Side-chain substitutions in a minibinder against Sf122

The target is Sf122, from Spodoptera frugiperda nuclear polyhedrosis virus.

Target sequence: MLVLLKNSYKTAMFAFKCPYTENYISVYLNYKTYYFDYYELMVLLEIFCGGQDNILKKGGCDKIINRLKKARFLKIHEAIVLLDCFLNTEKIQKYILNEIYPKLLKYKKNML

Starting binder sequence: NEEDVDAEEFIREFLAFLAEVAKANGSPEYFIRKAAKFKDLLRDIAKIDGIDDEEFEEIFEELVKEALKN

Predicted complex (target, then binder):
Amino acid sequence: MLVLLKNSYKTAMFAFKCPYTENYISVYLNYKTYYFDYYELMVLLEIFCGGQDNILKKGGCDKIINRLKKARFLKIHEAIVLLDCFLNTEKIQKYILNEIYPKLLKYKKNML
Amino acid sequence: NEEDVDAEEFIREFLAFLAEVAKANGSPEYFIRKAAKFKDLLRDIAKIDGIDDEEFEEIFEELVKEALKN
């Protein structure tokens, strides 16, 4: 699921094994910023919940979900807010912030 | 350094986005509730950047106020 990038001097793709879904979470580096793909996150959510029928949206989230879907490539905090629009996603949110983000931060520091 | 990674900037962007979502939903309570929910996780992020608990409390409170001002 590679993103085609134009005129970028710093690009990379990372794959993190999600302990809860037996799938990988891809993170894309474009220039200085890390991104998640909206559609990959929604697939992960479906697997984590055990099927599309178990994806339970919180009230009042339609506008932000539609905005994030339109943007497609989400910064880390936007990915967290997307997941937080759905019930019972705290473990994935914590994995992204406590396991994925620190490794991405370390990668950036080592590029110096 | 062009490649600086700054936990404070990450926390600022996170809180600013939560405030933006709260505004779009017409729910000021959303921001307070979510900022409180994510505080411990953001503290852990700050520790990676060498920010101790006392510094974090000061930074977090300032950034919450900043996000609420819009």

Every structure described here, and every gain, loss or tie in binding, was computed rather than measured.

1. The first mutant carried F17T and was predicted to bind about as tightly as the starting design. On the binder's first helix, F17 had rested against the target's I64, H77, E78 and V81. Threonine kept the contact with V81 and hydrogen-bonded to H77, while the binder's E13 gained a salt bridge to target K75. These polar interactions may have offset the loss of the ring. The starting design remained the current lead.

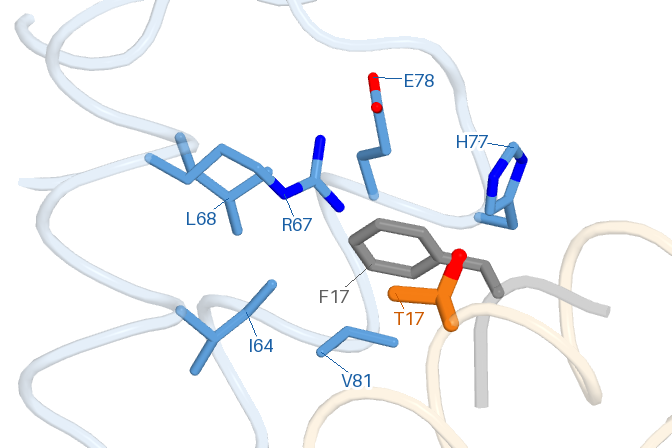
F17T beside target I64, H77, E78 and V81, with the old side chain in gray, the new one in orange and target residues in blue. Only one of the repeated predictions is pictured each time, with dashes for its possible hydrogen bonds; the text counts only contacts that most of the models share.

2. Carrying E13D and D44N, the binder improved on the current lead in predicted binding. Position 13, on the first helix, only grazed the target's H77 before and after shortening. Position 44, on the second helix, likewise only brushed target N98, with or without its charge. The contacts did not explain the gain, but both substitutions were carried forward.

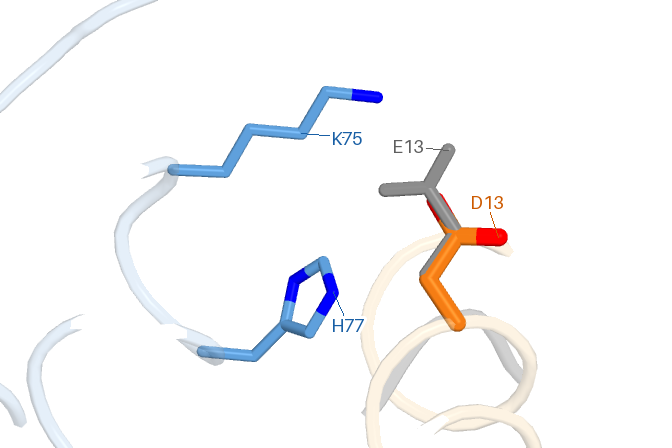
E13D with target K75 and H77.

3. Once K34D and N44Y were introduced, the binder was predicted to bind far more loosely. K34, on the second helix, had formed a salt bridge with the target's D84, despite lying near the positive K58. Aspartate instead set one negative charge beside another, while Y44 settled against target N98. The charge reversal was a plausible cause, although it was not tested alone. Neither substitution was kept.

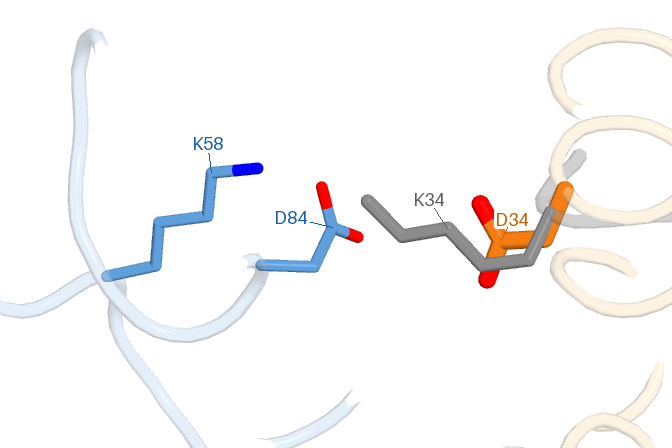
K34D with target K58 and D84.

4. With F17N and A24D on the binder, predicted affinity fell far below that of the current lead. The pair removed the ring lying against the target's I64 and V81 and added a charge where A24 had skimmed target K63. No reliable complex could be modelled, and the mutant was dropped. Since threonine had been tolerated at position 17, loss of the ring alone seemed an insufficient explanation.

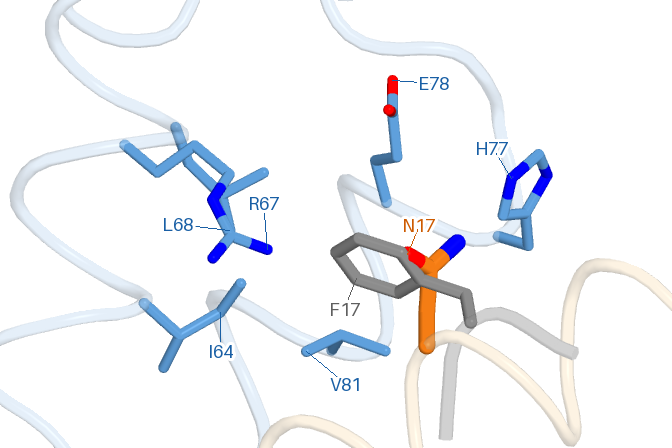
F17N with target I64, H77, E78 and V81.

5. The effect of K34Y on predicted binding was strongly negative. Tyrosine hydrogen-bonded to the target's D84 but could not preserve the salt bridge. Together with the aspartate mutant, this suggested that pairing a positive charge with D84 mattered more than relieving repulsion from target K58. Lysine was retained.

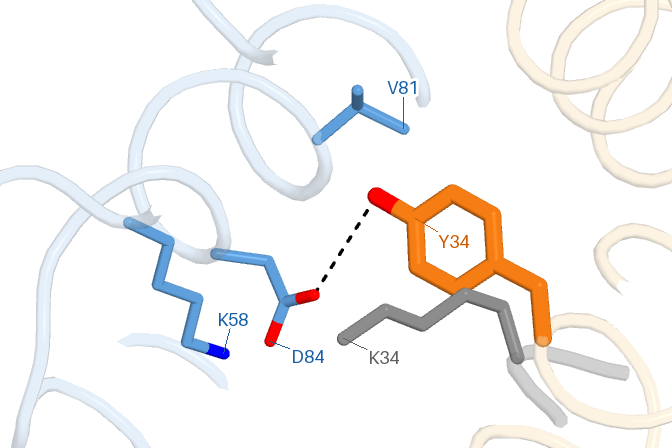
K34Y with target K58, V81 and D84.

6. The next mutant combined N25K and K37Y, and was predicted to bind about as tightly as the current lead. K25, on the first helix, reached a target loop, touching G60 and hydrogen-bonding to the backbone of G59. On the second helix, Y37 gave up salt bridges to target D84 and E90, leaning instead on E90 and hydrogen-bonding to Q93. Binder F17 also lost contact with target I64, and binder F38 with D84. Gains and losses apparently balanced, and the current lead stood.

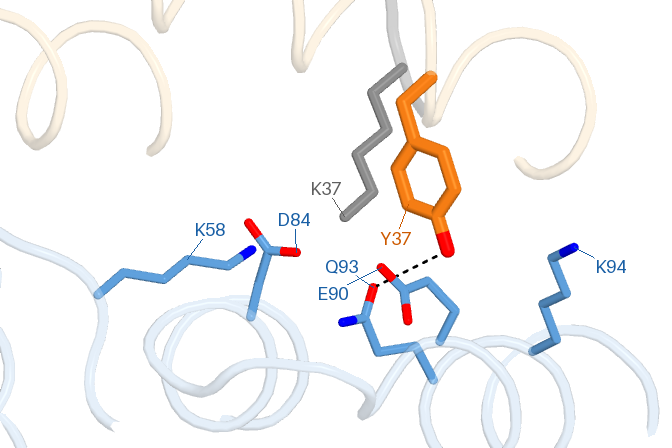
K37Y with target K58, D84, E90 and Q93.

7. Bearing E3M and D49A, the binder showed improved predicted binding. Neither acidic residue had held a steady target contact in the current lead. M3, near the start of the first helix, lay against the target's L105 and K109, while A49 on the second helix lightly touched L105. The binder's D6 also gained a salt bridge to target K108. Methionine suits a surface of leucine and lysine hydrocarbon, though its share of the gain was not isolated. This mutant became the current lead.

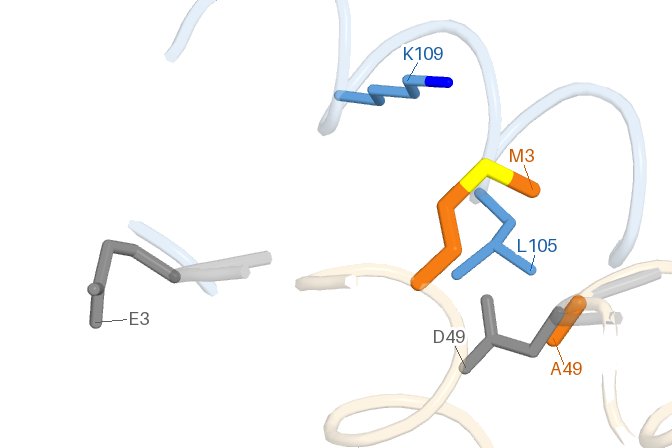
E3M and D49A with target L105 and K109, the old binder laid onto the new pose.

8. When F17W and V21I were made together, the modelled binder held the target far more loosely. Tryptophan kept the contacts with target H77, E78 and V81 but exchanged I64 for R67. I21, a helical turn away, touched V81 as well as I64. Enlarging both neighbors may have crowded this patch despite the added contact, and the pair was discarded.

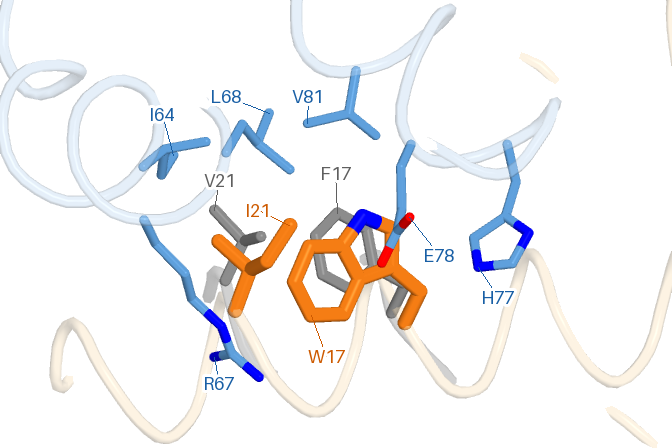
F17W and V21I with target I64, R67, H77, E78 and V81.

9. With F10L and L18V on the first helix, predicted affinity decreased sharply. F10 had spanned the target's I76, H77, L97 and Y101, whereas leucine reached only I76 and Y101. Position 18 stayed in marginal contact with target V81. Poorer filling of the site around F10 was a likely contributor, though the valine could not be excluded. Both were rejected.

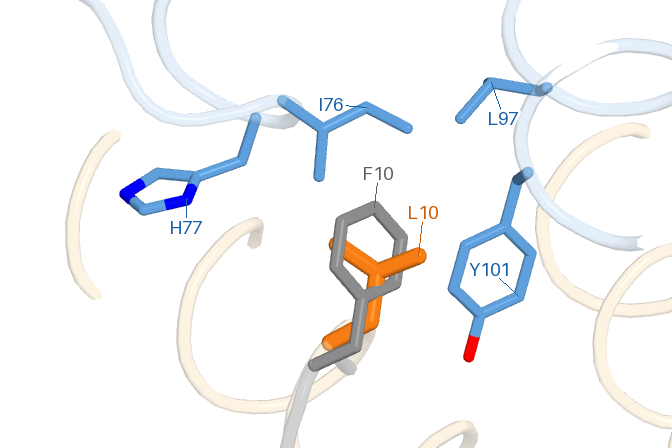
F10L with target I76, H77, L97 and Y101.

10. The predicted effect of L18E on binding was strongly negative. Leucine had only just reached the target's V81, but glutamate brought a negative charge close to target D84. Repulsion, perhaps along with the loss of a hydrophobic side chain, could explain why so peripheral a position mattered. L18 stayed.

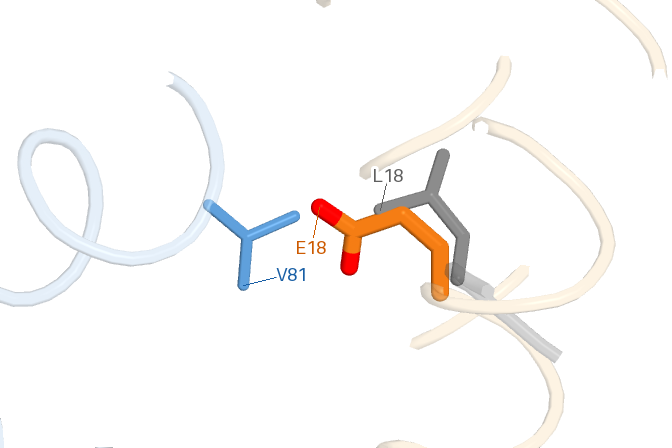
L18E with target V81.

11. The mutant with E2D and F14N was predicted to be a far looser binder than the current lead. E2 had made no lasting target contact, while F14, midway along the first helix, had nestled against the target's H77 and I80. The mutant's placement on the target was too uncertain to interpret. Replacing that ring with a small polar amide was the likelier cause, and neither substitution was kept.

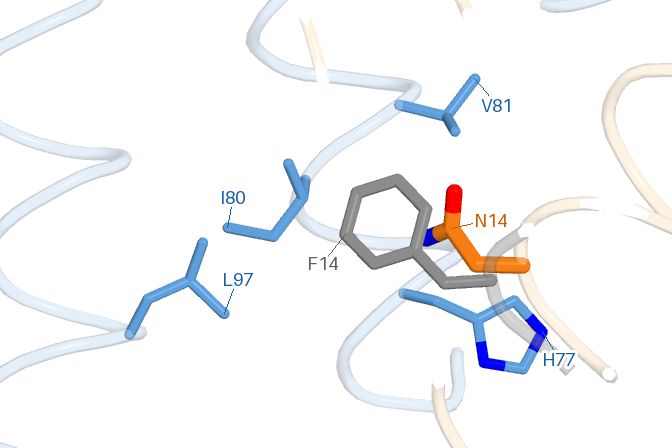
F14N with target H77, I80, V81 and L97.

12. Carrying F17Y and K37A, the binder was severely impaired in predicted binding. Tyrosine added a hydroxyl to the ring beside the target's I64 and V81, and alanine removed the charge that had paired with target D84 and E90. No trustworthy binding arrangement emerged. Each position had accepted a different substitution earlier, so the cause remained unresolved. The current lead was unchanged.

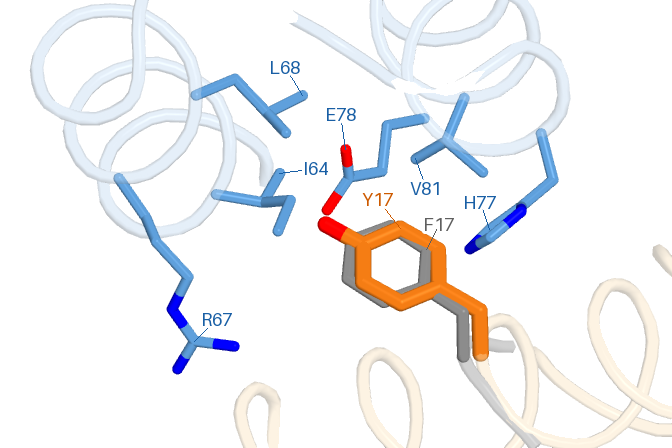
F17Y with target I64, H77, E78 and V81.

13. Once F14I and Y30F were in place, the binder was expected to bind much more loosely. I14 still touched the target's H77 but met V81 instead of I80. On the second helix, F30 lost the tyrosine's faint contact with V81, and the salt bridge from binder D6 to target K108 also disappeared. The result hinted that position 14 needed the reach of a ring, although F14I was not tested alone. The pair was set aside.

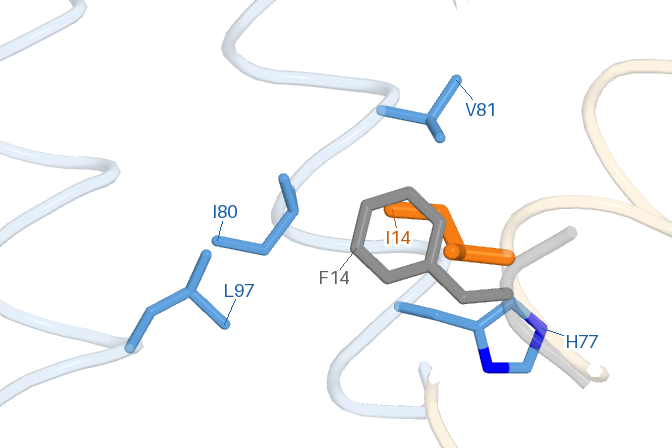
F14I with target H77, I80, V81 and L97.

14. With F10N on the binder, predicted affinity dropped far below that of the current lead, and no dependable complex was obtained. Asparagine is short and polar, a poor match for the largely nonpolar surface of target I76, L97 and Y101. This lone substitution supported the inference that F10 anchored the interface, and phenylalanine was retained.

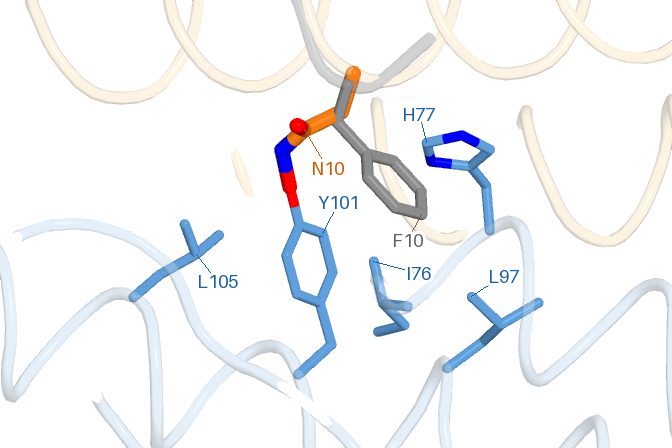
F10N with target I76, H77, L97 and Y101.

15. The joint effect of L18H and I48R on predicted binding was strongly negative. Both put polar side chains in place of hydrophobic ones, L18 at the edge of the target's V81 and I48, on the second helix, against target P102. The mutant could not be positioned with confidence, so the loss could not be traced to either. Both were discarded.

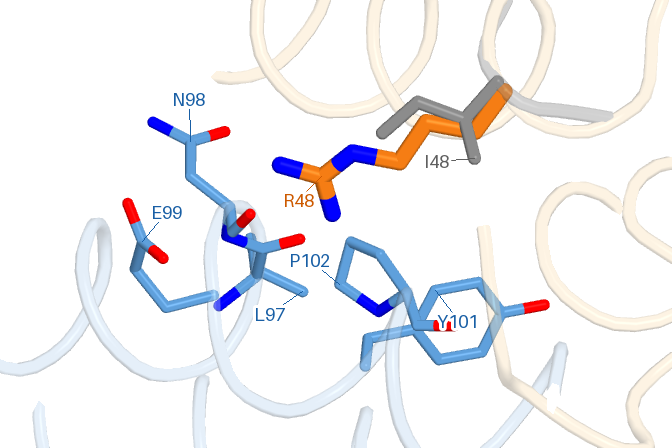
I48R with target L97, N98, Y101 and P102, the mutant laid onto the earlier design's pose.

16. The mutant with L41S was predicted to be a tighter binder than the current lead. On the second helix, leucine had lain against the target's K94 and L97. Serine let go of K94, kept L97 and hydrogen-bonded to N98. In addition, binder F14 reached target L97, and binder K37 hydrogen-bonded to target Q93. The smaller side chain may have let the surfaces settle together while giving N98 a polar partner. L41S was carried forward.

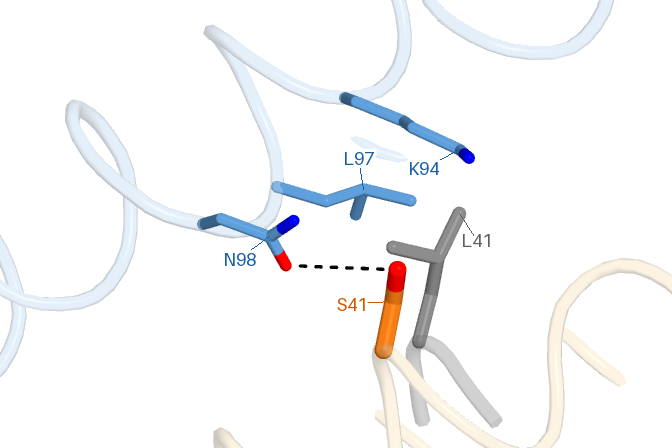
L41S with target K94, L97 and N98.

17. Bearing M3D and I32Y, the binder was weaker in predicted binding. Aspartate formed a salt bridge with the target's K109 but gave up methionine's contact with L105, and binder D6 no longer lay snugly against target K108. Position 32, on the second helix, made no steady target contact in either form. An exposed ion pair seemed a poor exchange for nonpolar contact, though I32Y might have contributed indirectly. Neither was kept.

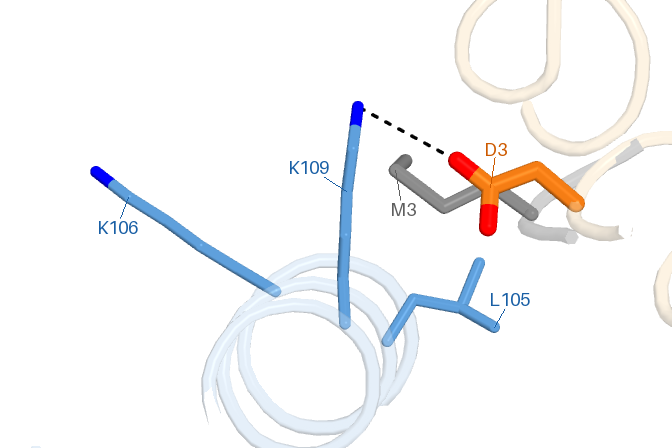
M3D with target L105, K106 and K109.

18. Once I45R was introduced, the binder was predicted to bind far more loosely. On the second helix, isoleucine had contacted both L97 and Y101 of the target, whereas arginine kept only Y101. Binder D6 lost its hold on target K108, and binder K37 its hydrogen bond to Q93, although binder N25 and F38 gained contacts. A long, charged side chain probably fitted this hydrophobic patch badly, and I45 stayed.

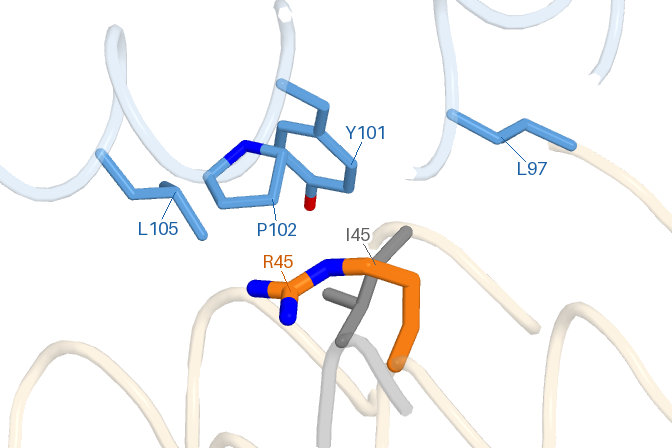
I45R with target L97, Y101, P102 and L105.

The best design overall was mutant 16, which carried E3M, E13D, L41S, D44N and D49A. It had a confidently modelled interface and was predicted to bind far better than the starting design.

Final binder sequence: NEMDVDAEEFIRDFLAFLAEVAKANGSPEYFIRKAAKFKDSLRNIAKIAGIDDEEFEEIFEELVKEALKN

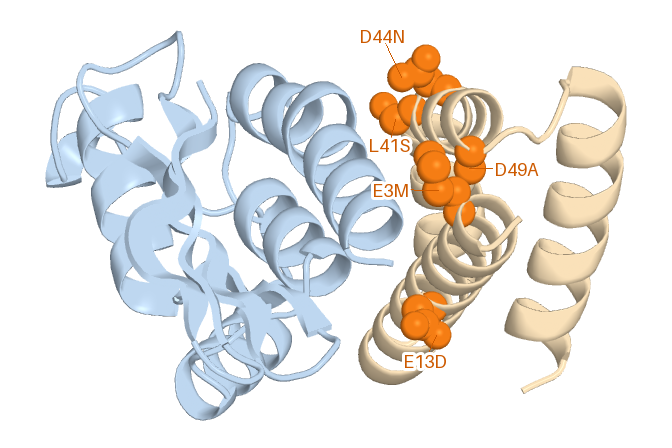
The final complex, with the target in pale blue, the binder in pale orange and the side chains that differ from the start as orange spheres.

Against Sf122, the predictions favored a hydrophobic center covering the target's I76, I80, L97 and Y101, supplied by binder F10, F14, F38 and I45. The clearest evidence was for F10 and I45; F14 was changed only in pairs, and F38 was never varied. Beside this center, binder position 41 did better with a small hydrogen-bonding serine facing target N98 than with leucine. Position 17 accepted phenylalanine or threonine, and the favored design placed methionine at position 3 against target L105 and K109.

Among charged residues, the predictions favored lysine at binder position 34, opposite target D84, while K37 could give way to tyrosine in the company of N25K. Binder D6 and E20 also paired with target K108 and R67, though neither was tested. The changes to avoid, as computed, were acidic side chains near target D84, a small polar residue at binder position 10, arginine at position 45 and, less certainly, smaller residues at position 14 or added bulk at positions 17 and 21 together.